# Study guide: what makes a nanobody suit a helical face of a histidine kinase domain?

The target is the dimerisation/phosphoacceptor domain of a bacterial signal transduction histidine kinase, the kind of domain that carries the histidine to be phosphorylated. The binder is a nanobody. Structures and outcomes alike are computed estimates of interface quality, with no experiment behind them. Numbering runs straight along each chain shown, not by an antibody scheme.

Target sequence: MDINIVRHCLHELNNYITGILGYSQLLAKKEMPEDIKTMVEKINLAANKAADAAKKILAEIHNNNERG

Starting design: QVQLQESGGGLVQPGGSLRLSCAASGRNFSDGQASWFRQAPGKEREFVATAGSSGSYTFYADSVQGRFTVSRDNAKNTVYLQMNSLKPEDTAVYYCAILAETESGTYEVYWGQGTQVTVSS

The starting nanobody is modelled against helical parts of the target, one stretch running from His8 to Leu26 and another from Asn48 to Lys55. From its first CDR loop, Gln33 hydrogen-bonds to target Asn15 and to the backbone of target Asn14. In the second loop, binder Thr50 hydrogen-bonds to Asn15, Tyr57 lies against His11, and Phe59 lies against Glu12.

The third loop spans both stretches. Binder Leu99 touches Thr18, Val109 sits among Thr18, Leu21 and Gly22, Tyr107 covers Asn48, Ala51, Asp52 and Lys55, and Glu101 forms a salt bridge with Lys55. Framework residues Phe37, Arg45, Phe47 and Trp111 add further contacts.

In each question below, "the parent" is the best design so far. Try to guess the outcome before reading the answer.

## Mutant 1: Thr50Leu

What happens when Thr50, in the binder's second CDR loop, becomes the larger, nonpolar leucine?

Prediction: The mutant is less likely to bind, by the model, and the parent stays. Thr50 hydrogen-bonds to target Asn15 and packs against it. For Leu50 the model gives no placement firm enough to read contacts from. A likely reason is that leucine's side chain cannot hydrogen-bond to the polar Asn15.

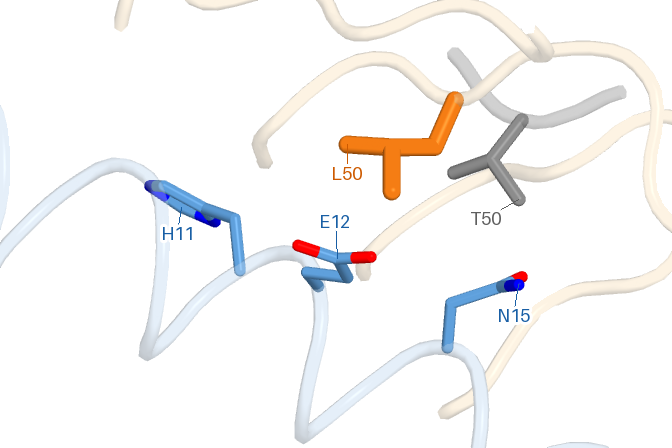
Close-up of Thr50Leu, with the old side chain in gray, the new one in orange and target residues His11, Glu12 and Asn15 in blue. Dashes in these pictures mark polar contacts in a single prediction; a bond that most other predictions lack is treated as absent in the text.

## Mutant 2: Thr106Leu and Val109Thr

Both mutations fall in the third CDR loop: Thr106 becomes nonpolar, while Val109 becomes a similarly sized but more polar threonine. Does the pair help?

Prediction: The pair is disfavored by the calculation, so the parent is kept. Thr106 makes only marginal contact with target Asn48. Val109 packs on Thr18, Leu21 and Gly22, and its backbone hydrogen-bonds to Gln25. Neither new residue is placed reliably. Added polarity beside Leu21 may hurt, but the two mutations cannot be separated here.

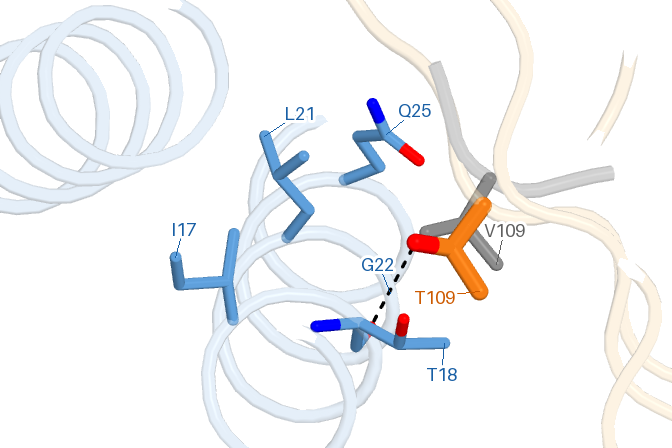
Close-up of Val109Thr, with target residues Ile17, Thr18, Leu21, Gly22 and Gln25.

## Mutant 3: Tyr57Thr and Val109Thr

Now Val109Thr is paired with Tyr57Thr, which replaces a large aromatic ring in the second CDR loop with a small side chain. How does this mutant compare?

Prediction: It is far inferior to the parent by the score, and is dropped. In the parent, Tyr57 rests on target His11, while Val109 fills the spot beside Thr18, Leu21 and Gly22. The new contacts are too uncertain to describe. Lost aromatic surface at 57 is a plausible part of the cost, though the shares of the two mutations remain unknown.

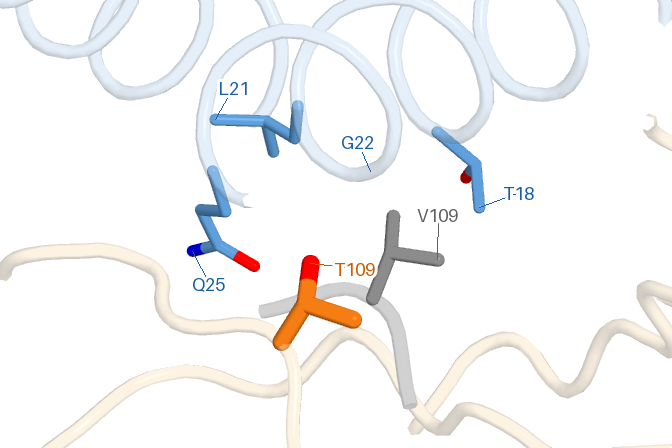
Close-up of Val109Thr, with target residues Thr18, Leu21, Gly22 and Gln25.

## Mutant 4: Leu99Trp and Tyr107Leu

In the third CDR loop, Leu99 grows into tryptophan and Tyr107 loses its ring to become leucine. Is this exchange of bulk tolerated?

Prediction: The modelled interaction gets much weaker, and the parent stands. Leu99 had touched target Thr18. Tyr107 had covered Asn48, Ala51, Asp52 and Lys55, with its backbone hydrogen-bonded to Asn48. The model does not settle on a dependable position for either replacement. Loss of the aromatic ring at 107 may matter, but Leu99Trp could be equally to blame.

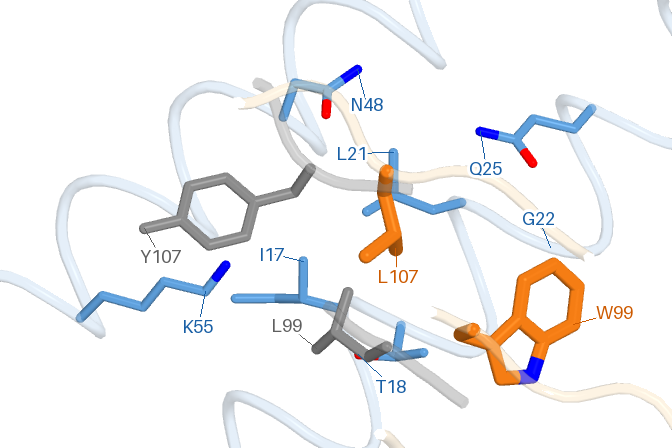
Close-up of Tyr107Leu and Leu99Trp, with target residues Ile17, Thr18, Leu21, Gly22, Gln25, Asn48 and Lys55.

## Mutant 5: Tyr107Trp

What if Tyr107 keeps its aromatic character but becomes the larger tryptophan?

Prediction: This mutant is more likely to bind, by the model, and becomes the new parent. Trp107 keeps the backbone hydrogen bond to target Asn48 and still packs on Asn48, Ala51 and Lys55, though no longer on Asp52. Elsewhere, binder Glu101 now lies near Asp52, a pairing of like charges that should not help. The broader aromatic surface probably outweighs these changes.

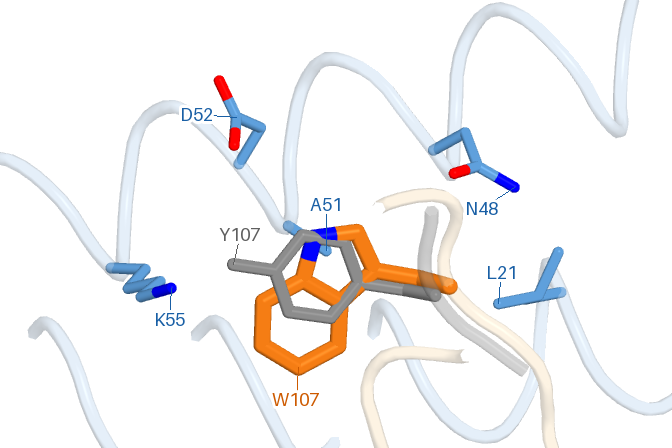
Close-up of Tyr107Trp, with target residues Leu21, Asn48, Ala51, Asp52 and Lys55.

## Mutant 6: Ser35His and Trp107Thr

Ser35, in the first CDR loop, becomes the bulkier histidine, while the parent's Trp107 shrinks to threonine. What follows?

Prediction: The pair is strongly disfavored by the calculation, and Trp107 is retained. Ser35 had only grazed target Asn15 and Thr18, whereas Trp107 packed on Asn48, Ala51 and Lys55. No trustworthy contacts can be listed for the new side chains. Removing the large ring is a reasonable suspect, but the added bulk at 35 is not ruled out.

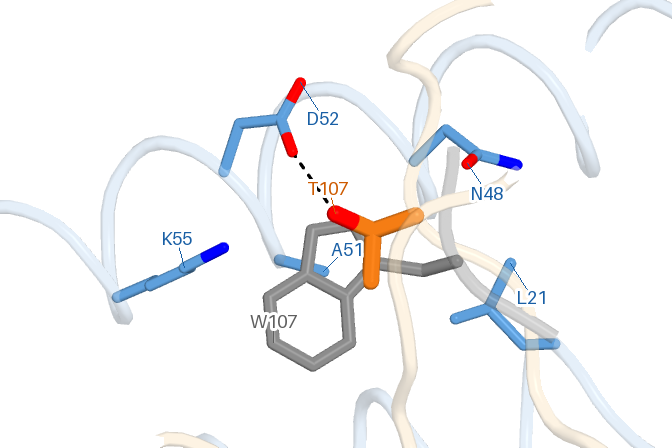
Close-up of Trp107Thr, with target residues Leu21, Asn48, Ala51, Asp52 and Lys55.

## Mutant 7: Gln33Trp and Trp107Tyr

Here position 107 returns to its starting tyrosine, and Gln33 in the first CDR loop becomes tryptophan. Does the mutant hold up?

Prediction: It is much less likely to bind, by the model, so neither mutation is carried forward. In the parent, Gln33 hydrogen-bonds to target Asn15 and Trp107 packs on the Asn48 to Lys55 stretch. The new contacts are not resolved with confidence. Mutant 5 already ranked tyrosine below tryptophan at 107, so the reversal may account for some of the drop, and the bulky, mostly nonpolar Trp33 may add to it.

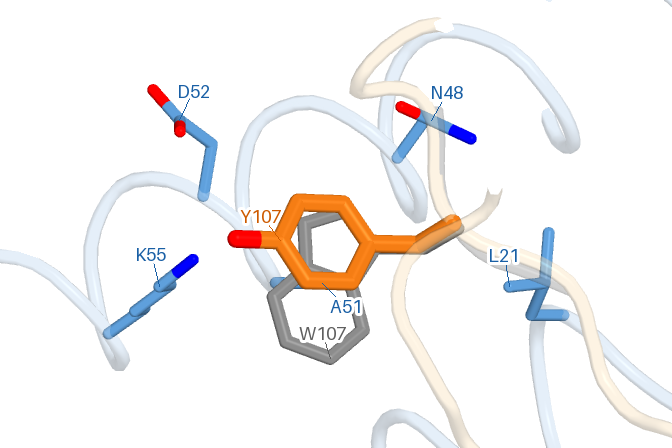
Close-up of Trp107Tyr, with target residues Leu21, Asn48, Ala51, Asp52 and Lys55.

## Mutant 8: Tyr57Gln

Can glutamine, polar but without a ring, stand in for Tyr57 in the second CDR loop?

Prediction: The mutant is inferior by the score, and Tyr57 stays. In the current parent, Tyr57 packs on target His8 and His11, and its side chain hydrogen-bonds to Asn15 and to the backbone of Glu12. Gln57 keeps only the packing on His11. The lost aromatic surface probably contributes, since polarity alone does not restore the contacts.

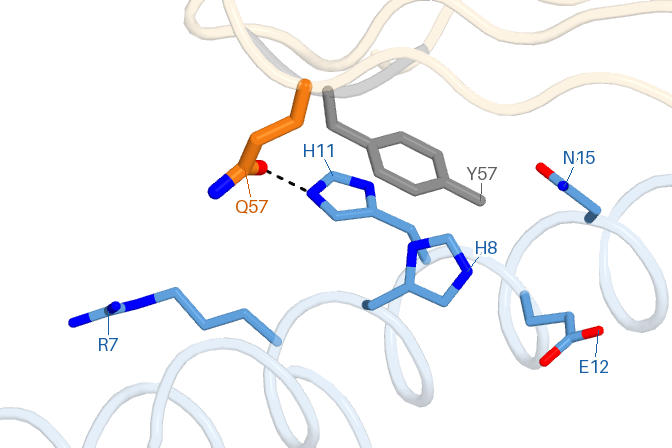
Close-up of Tyr57Gln, with target residues Arg7, His8, His11, Glu12 and Asn15.

## Mutant 9: Thr50Val and Val109Ile

Thr50 gives up its hydroxyl to become valine, and Val109 gains a little bulk as isoleucine. Does this more nonpolar pair do better?

Prediction: The modelled interaction is far weaker, and the parent is unchanged. Thr50 had a hydrogen bond to target Asn15, while Val109 packed on Thr18, Leu21 and Gly22. Neither replacement has a clear enough placement for its contacts to be compared. Losing the hydroxyl beside polar Asn15 may be part of the cost; the effect of Ile109 cannot be isolated.

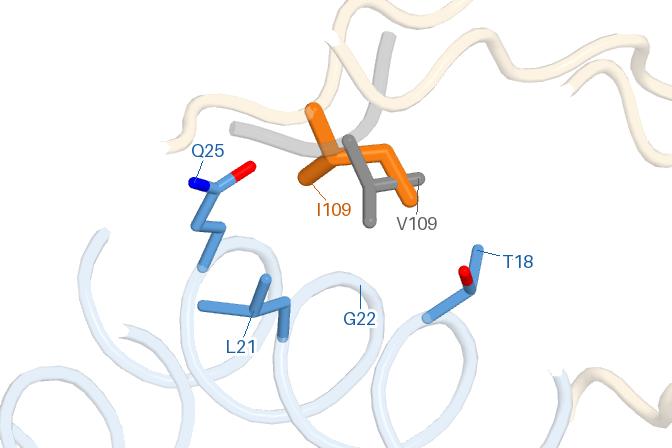
Close-up of Val109Ile, with target residues Thr18, Leu21, Gly22 and Gln25.

## Mutant 10: Gln33Ile

What does a purely nonpolar side chain do at position 33 in the first CDR loop?

Prediction: Isoleucine is disfavored by the calculation, so Gln33 remains. The glutamine's hydrogen bond to target Asn15 disappears, and Ile33 packs on Asn14 instead. Tyr57 also loses its hydrogen bond to the backbone of Glu12. A nonpolar side chain probably suits these polar asparagines poorly.

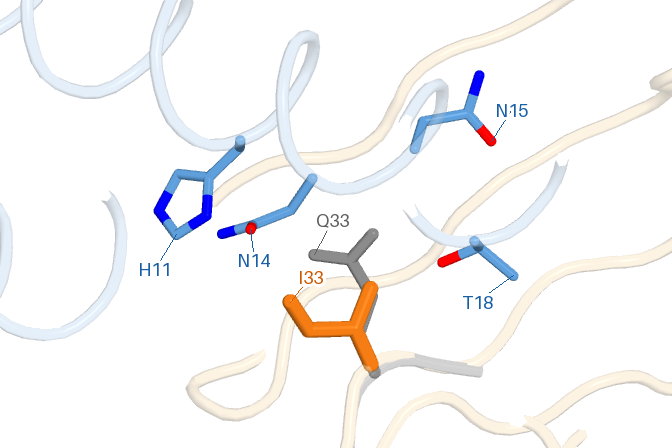
Close-up of Gln33Ile, with target residues His11, Asn14, Asn15 and Thr18.

## Mutant 11: Thr106Lys and Val109Pro

In the third CDR loop, Thr106 becomes a positively charged lysine and Val109 a rigid proline. Is either change welcome?

Prediction: Together they make a mutant far less likely to bind, by the model, and the parent persists. Thr106 was only at the edge of target Asn48; Val109 had both its packing and a backbone hydrogen bond to Gln25. The replacements are not modelled firmly enough to trace their contacts. Proline's restricted backbone may disturb the loop, but Lys106 came with it.

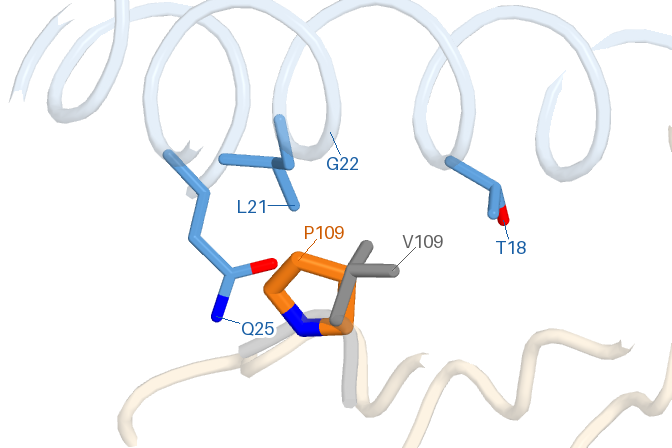
Close-up of Val109Pro, with target residues Thr18, Leu21, Gly22 and Gln25.

## Mutant 12: Thr50Val

Valine is close to threonine in size but lacks the hydroxyl. What does it do at position 50 on its own?

Prediction: The mutant is inferior by the score, and Thr50 is kept. Val50 still packs on target Asn15 but loses the hydrogen bond to it, and binder Gln33 loses its own bond to the same residue. With size nearly matched, the missing polar group is the likeliest explanation.

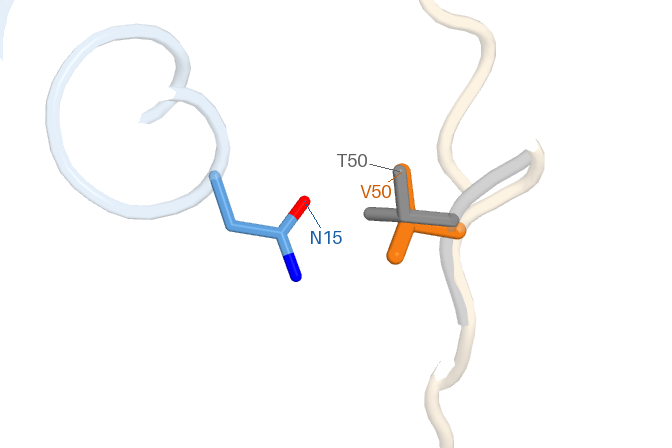
Close-up of Thr50Val, with target residue Asn15.

## Mutant 13: Gln33Asn and Phe59Arg

Gln33 shortens to asparagine, and Phe59, in the second CDR loop, becomes a positively charged arginine. How does the pair fare?

Prediction: The pair is favored by the calculation, and both mutations enter the new parent. Phe59 had packed on target Glu12; Arg59 forms a salt bridge with it, a sensible match of opposite charges. Asn33 gives up the hydrogen bond to Asn15 and only lightly touches its surroundings. Tyr57 now packs on Glu12 but loses the hydrogen bond to its backbone, and Arg45 no longer packs on Tyr23. The gain belongs to the pair, not demonstrably to either mutation.

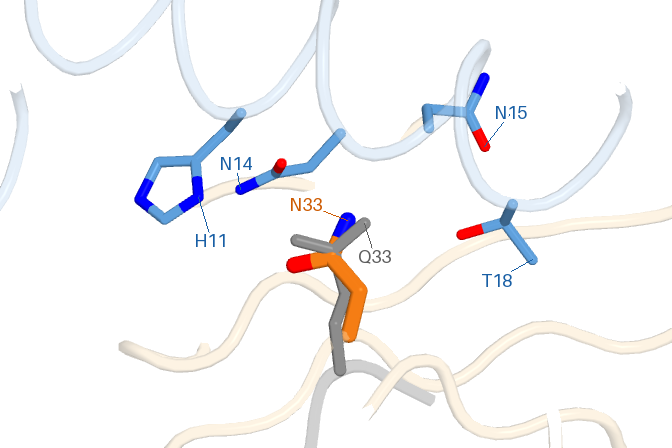
Close-up of Gln33Asn, with target residues His11, Asn14, Asn15 and Thr18.

## Mutant 14: Val109Ser

Serine is smaller and more polar than valine. Can it replace Val109?

Prediction: The modelled interaction gets much weaker, and Val109 stays. Ser109 gains side-chain hydrogen bonds to the backbones of target Thr18 and Gly22 and keeps the backbone bond to Gln25. It loses the packing on Leu21 and Gly22, however, and several packing contacts elsewhere go too. Nonpolar filling seems to be worth more here than extra hydrogen bonds.

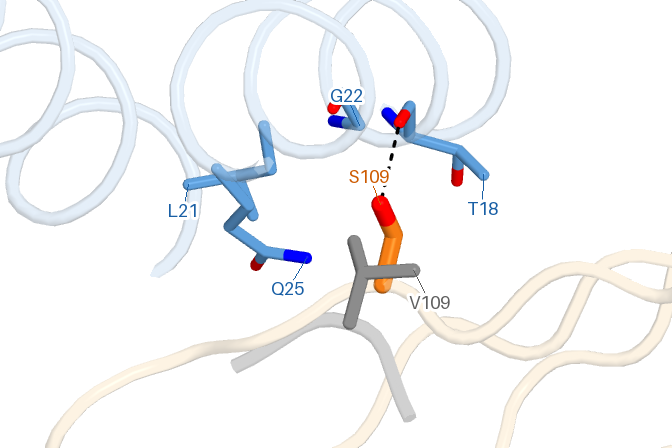
Close-up of Val109Ser, with target residues Thr18, Leu21, Gly22 and Gln25.

## Mutant 15: Tyr57Asp

What if Tyr57 becomes a small, negatively charged aspartate?

Prediction: The mutant is less likely to bind, by the model, and is not carried forward. Tyr57 in this parent packs on target His8, His11 and Glu12 and hydrogen-bonds to Glu12. Asp57 hydrogen-bonds to His8 and packs on His11, but its contacts with Glu12 are gone. Its negative charge is a poor match for that acidic residue. New contacts from Asn33 and Leu99 do not rescue the prediction.

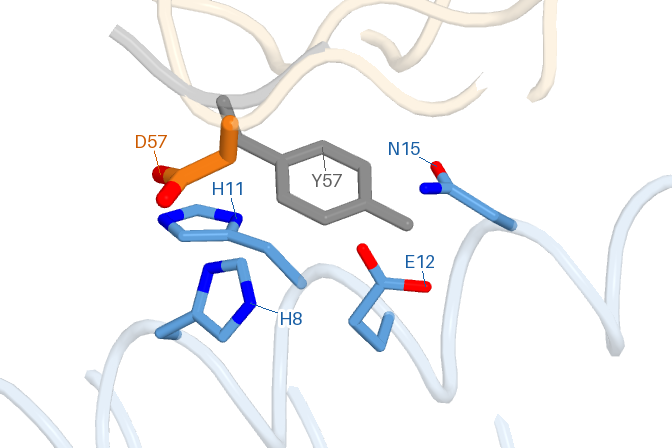
Close-up of Tyr57Asp, with target residues His8, His11, Glu12 and Asn15.

## Mutant 16: Tyr57His

Histidine keeps an aromatic ring, though a smaller one. Is that enough at position 57?

Prediction: It is disfavored by the calculation, and the parent keeps Tyr57. His57 still packs on target His8 and His11 but loses both the packing and the hydrogen bond to Glu12. Asn33, Arg59 and Leu99 gain contacts elsewhere, without reversing the verdict. The smaller ring probably covers too little of the site.

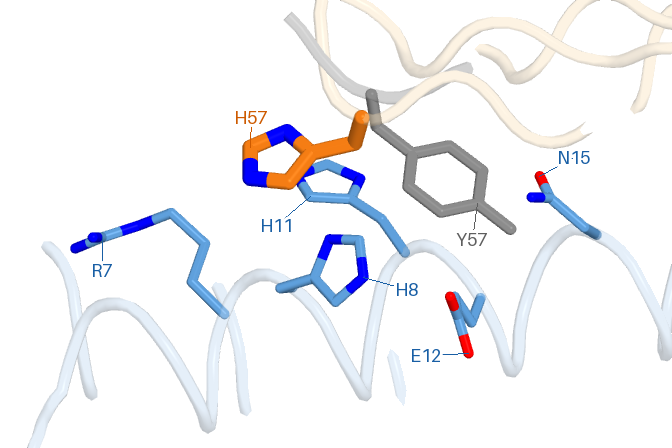
Close-up of Tyr57His, with target residues Arg7, His8, His11, Glu12 and Asn15.

## Mutant 17: Glu108Val

Glu108, in the third CDR loop, trades a negative charge for a compact nonpolar side chain. Does the swap matter?

Prediction: The mutant is superior by the score and becomes the parent. Yet the listed contacts hardly explain it: both Glu108 and Val108 lie at the fringe of target Leu21 and Gln25. Perhaps an uncharged side chain is simply more comfortable near Leu21.

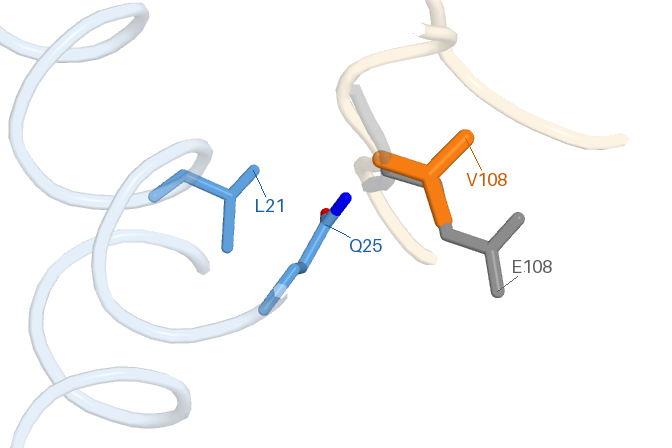
Close-up of Glu108Val, with target residues Leu21 and Gln25.

## Mutant 18: Val109Leu

If a nonpolar side chain suits position 109, would the larger leucine suit it too?

Prediction: Leucine is far inferior by the score, so Val109 stays. Leu109 still packs on target Thr18 and Gly22, and its backbone bond to Gln25 survives, but contact with Leu21 is lost. Nearby, binder Leu99 gives up its packing on Asn14 and Ile17. The extra bulk probably fits this spot badly.

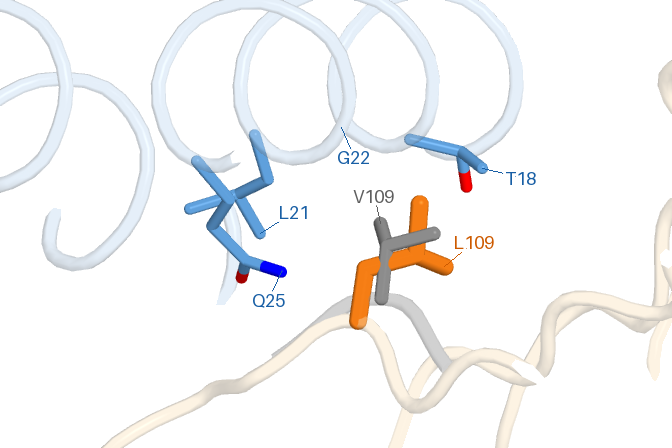
Close-up of Val109Leu, with target residues Thr18, Leu21, Gly22 and Gln25.

## Mutant 19: Thr50Asn

Asparagine retains polarity at position 50 but is larger than threonine. What is the verdict?

Prediction: The modelled interaction is essentially unchanged, and the parent is kept. Asn50 packs on target Asn15 without the hydrogen bond. Asn33 gains contacts with Asn14 and Thr18, and Arg59 packs on Tyr16, but Arg59 loses its salt bridge with Glu12 and Tyr57 its hydrogen bond there. These gains and losses may roughly cancel.

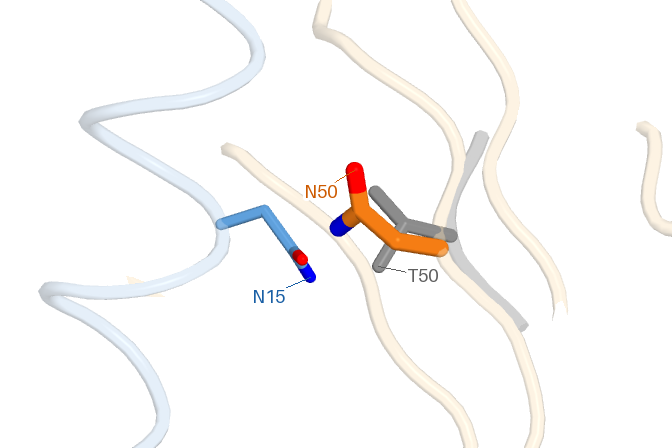
Close-up of Thr50Asn, with target residue Asn15.

## The best design

The overall best is the parent established by mutant 17. It carries Gln33Asn, Phe59Arg, Tyr107Trp and Glu108Val, and by the model it is far more likely to bind than the starting design, though confidence in its predicted interface is only moderate.

Final design: QVQLQESGGGLVQPGGSLRLSCAASGRNFSDGNASWFRQAPGKEREFVATAGSSGSYTRYADSVQGRFTVSRDNAKNTVYLQMNSLKPEDTAVYYCAILAETESGTWVVYWGQGTQVTVSS

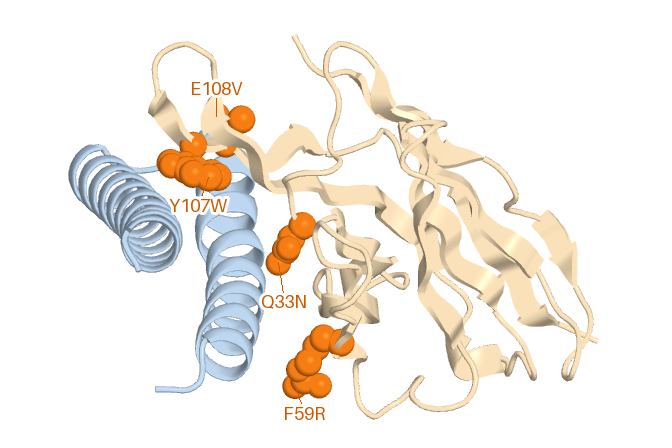
The whole final complex, with the target in pale blue, the binder in pale orange and the side chains that differ from the start as orange spheres.

## What this target wants from a binder

The predictions favor a compact nonpolar side chain at binder position 109, beside target Thr18, Leu21 and Gly22. Valine is best among those tried: serine and leucine alone are both far worse, while threonine, isoleucine and proline fail only in combinations, so their own costs are less certain.

At 107, against Asn48, Ala51 and Lys55, a large aromatic is favored, with tryptophan ahead of tyrosine. Leucine and threonine there appear only in losing pairs.

Position 57 favors tyrosine, whose ring and hydrogen-bonding group serve His8, His11 and Glu12. Glutamine, aspartate and histidine each fall short.

Position 50, facing Asn15, favors a small polar residue: threonine and asparagine score alike, while valine and leucine do worse. Position 33 also seems to prefer polarity, since isoleucine loses; asparagine succeeds, but only alongside Arg59. That arginine offers a charge match for Glu12, although its separate value is untested. At 108, valine is preferred to glutamate for reasons the contacts leave unclear.

Binder Glu101 pairs with Lys55 but lies close to Asp52, so its benefit may be mixed. It was never varied, and neither were Phe37, Arg45, Phe47 and Trp111, whose roles are read from contacts alone.

In short, the predictions advise against polar or oversized replacements at 109, nonpolar ones beside the asparagines, and negative charge near Glu12.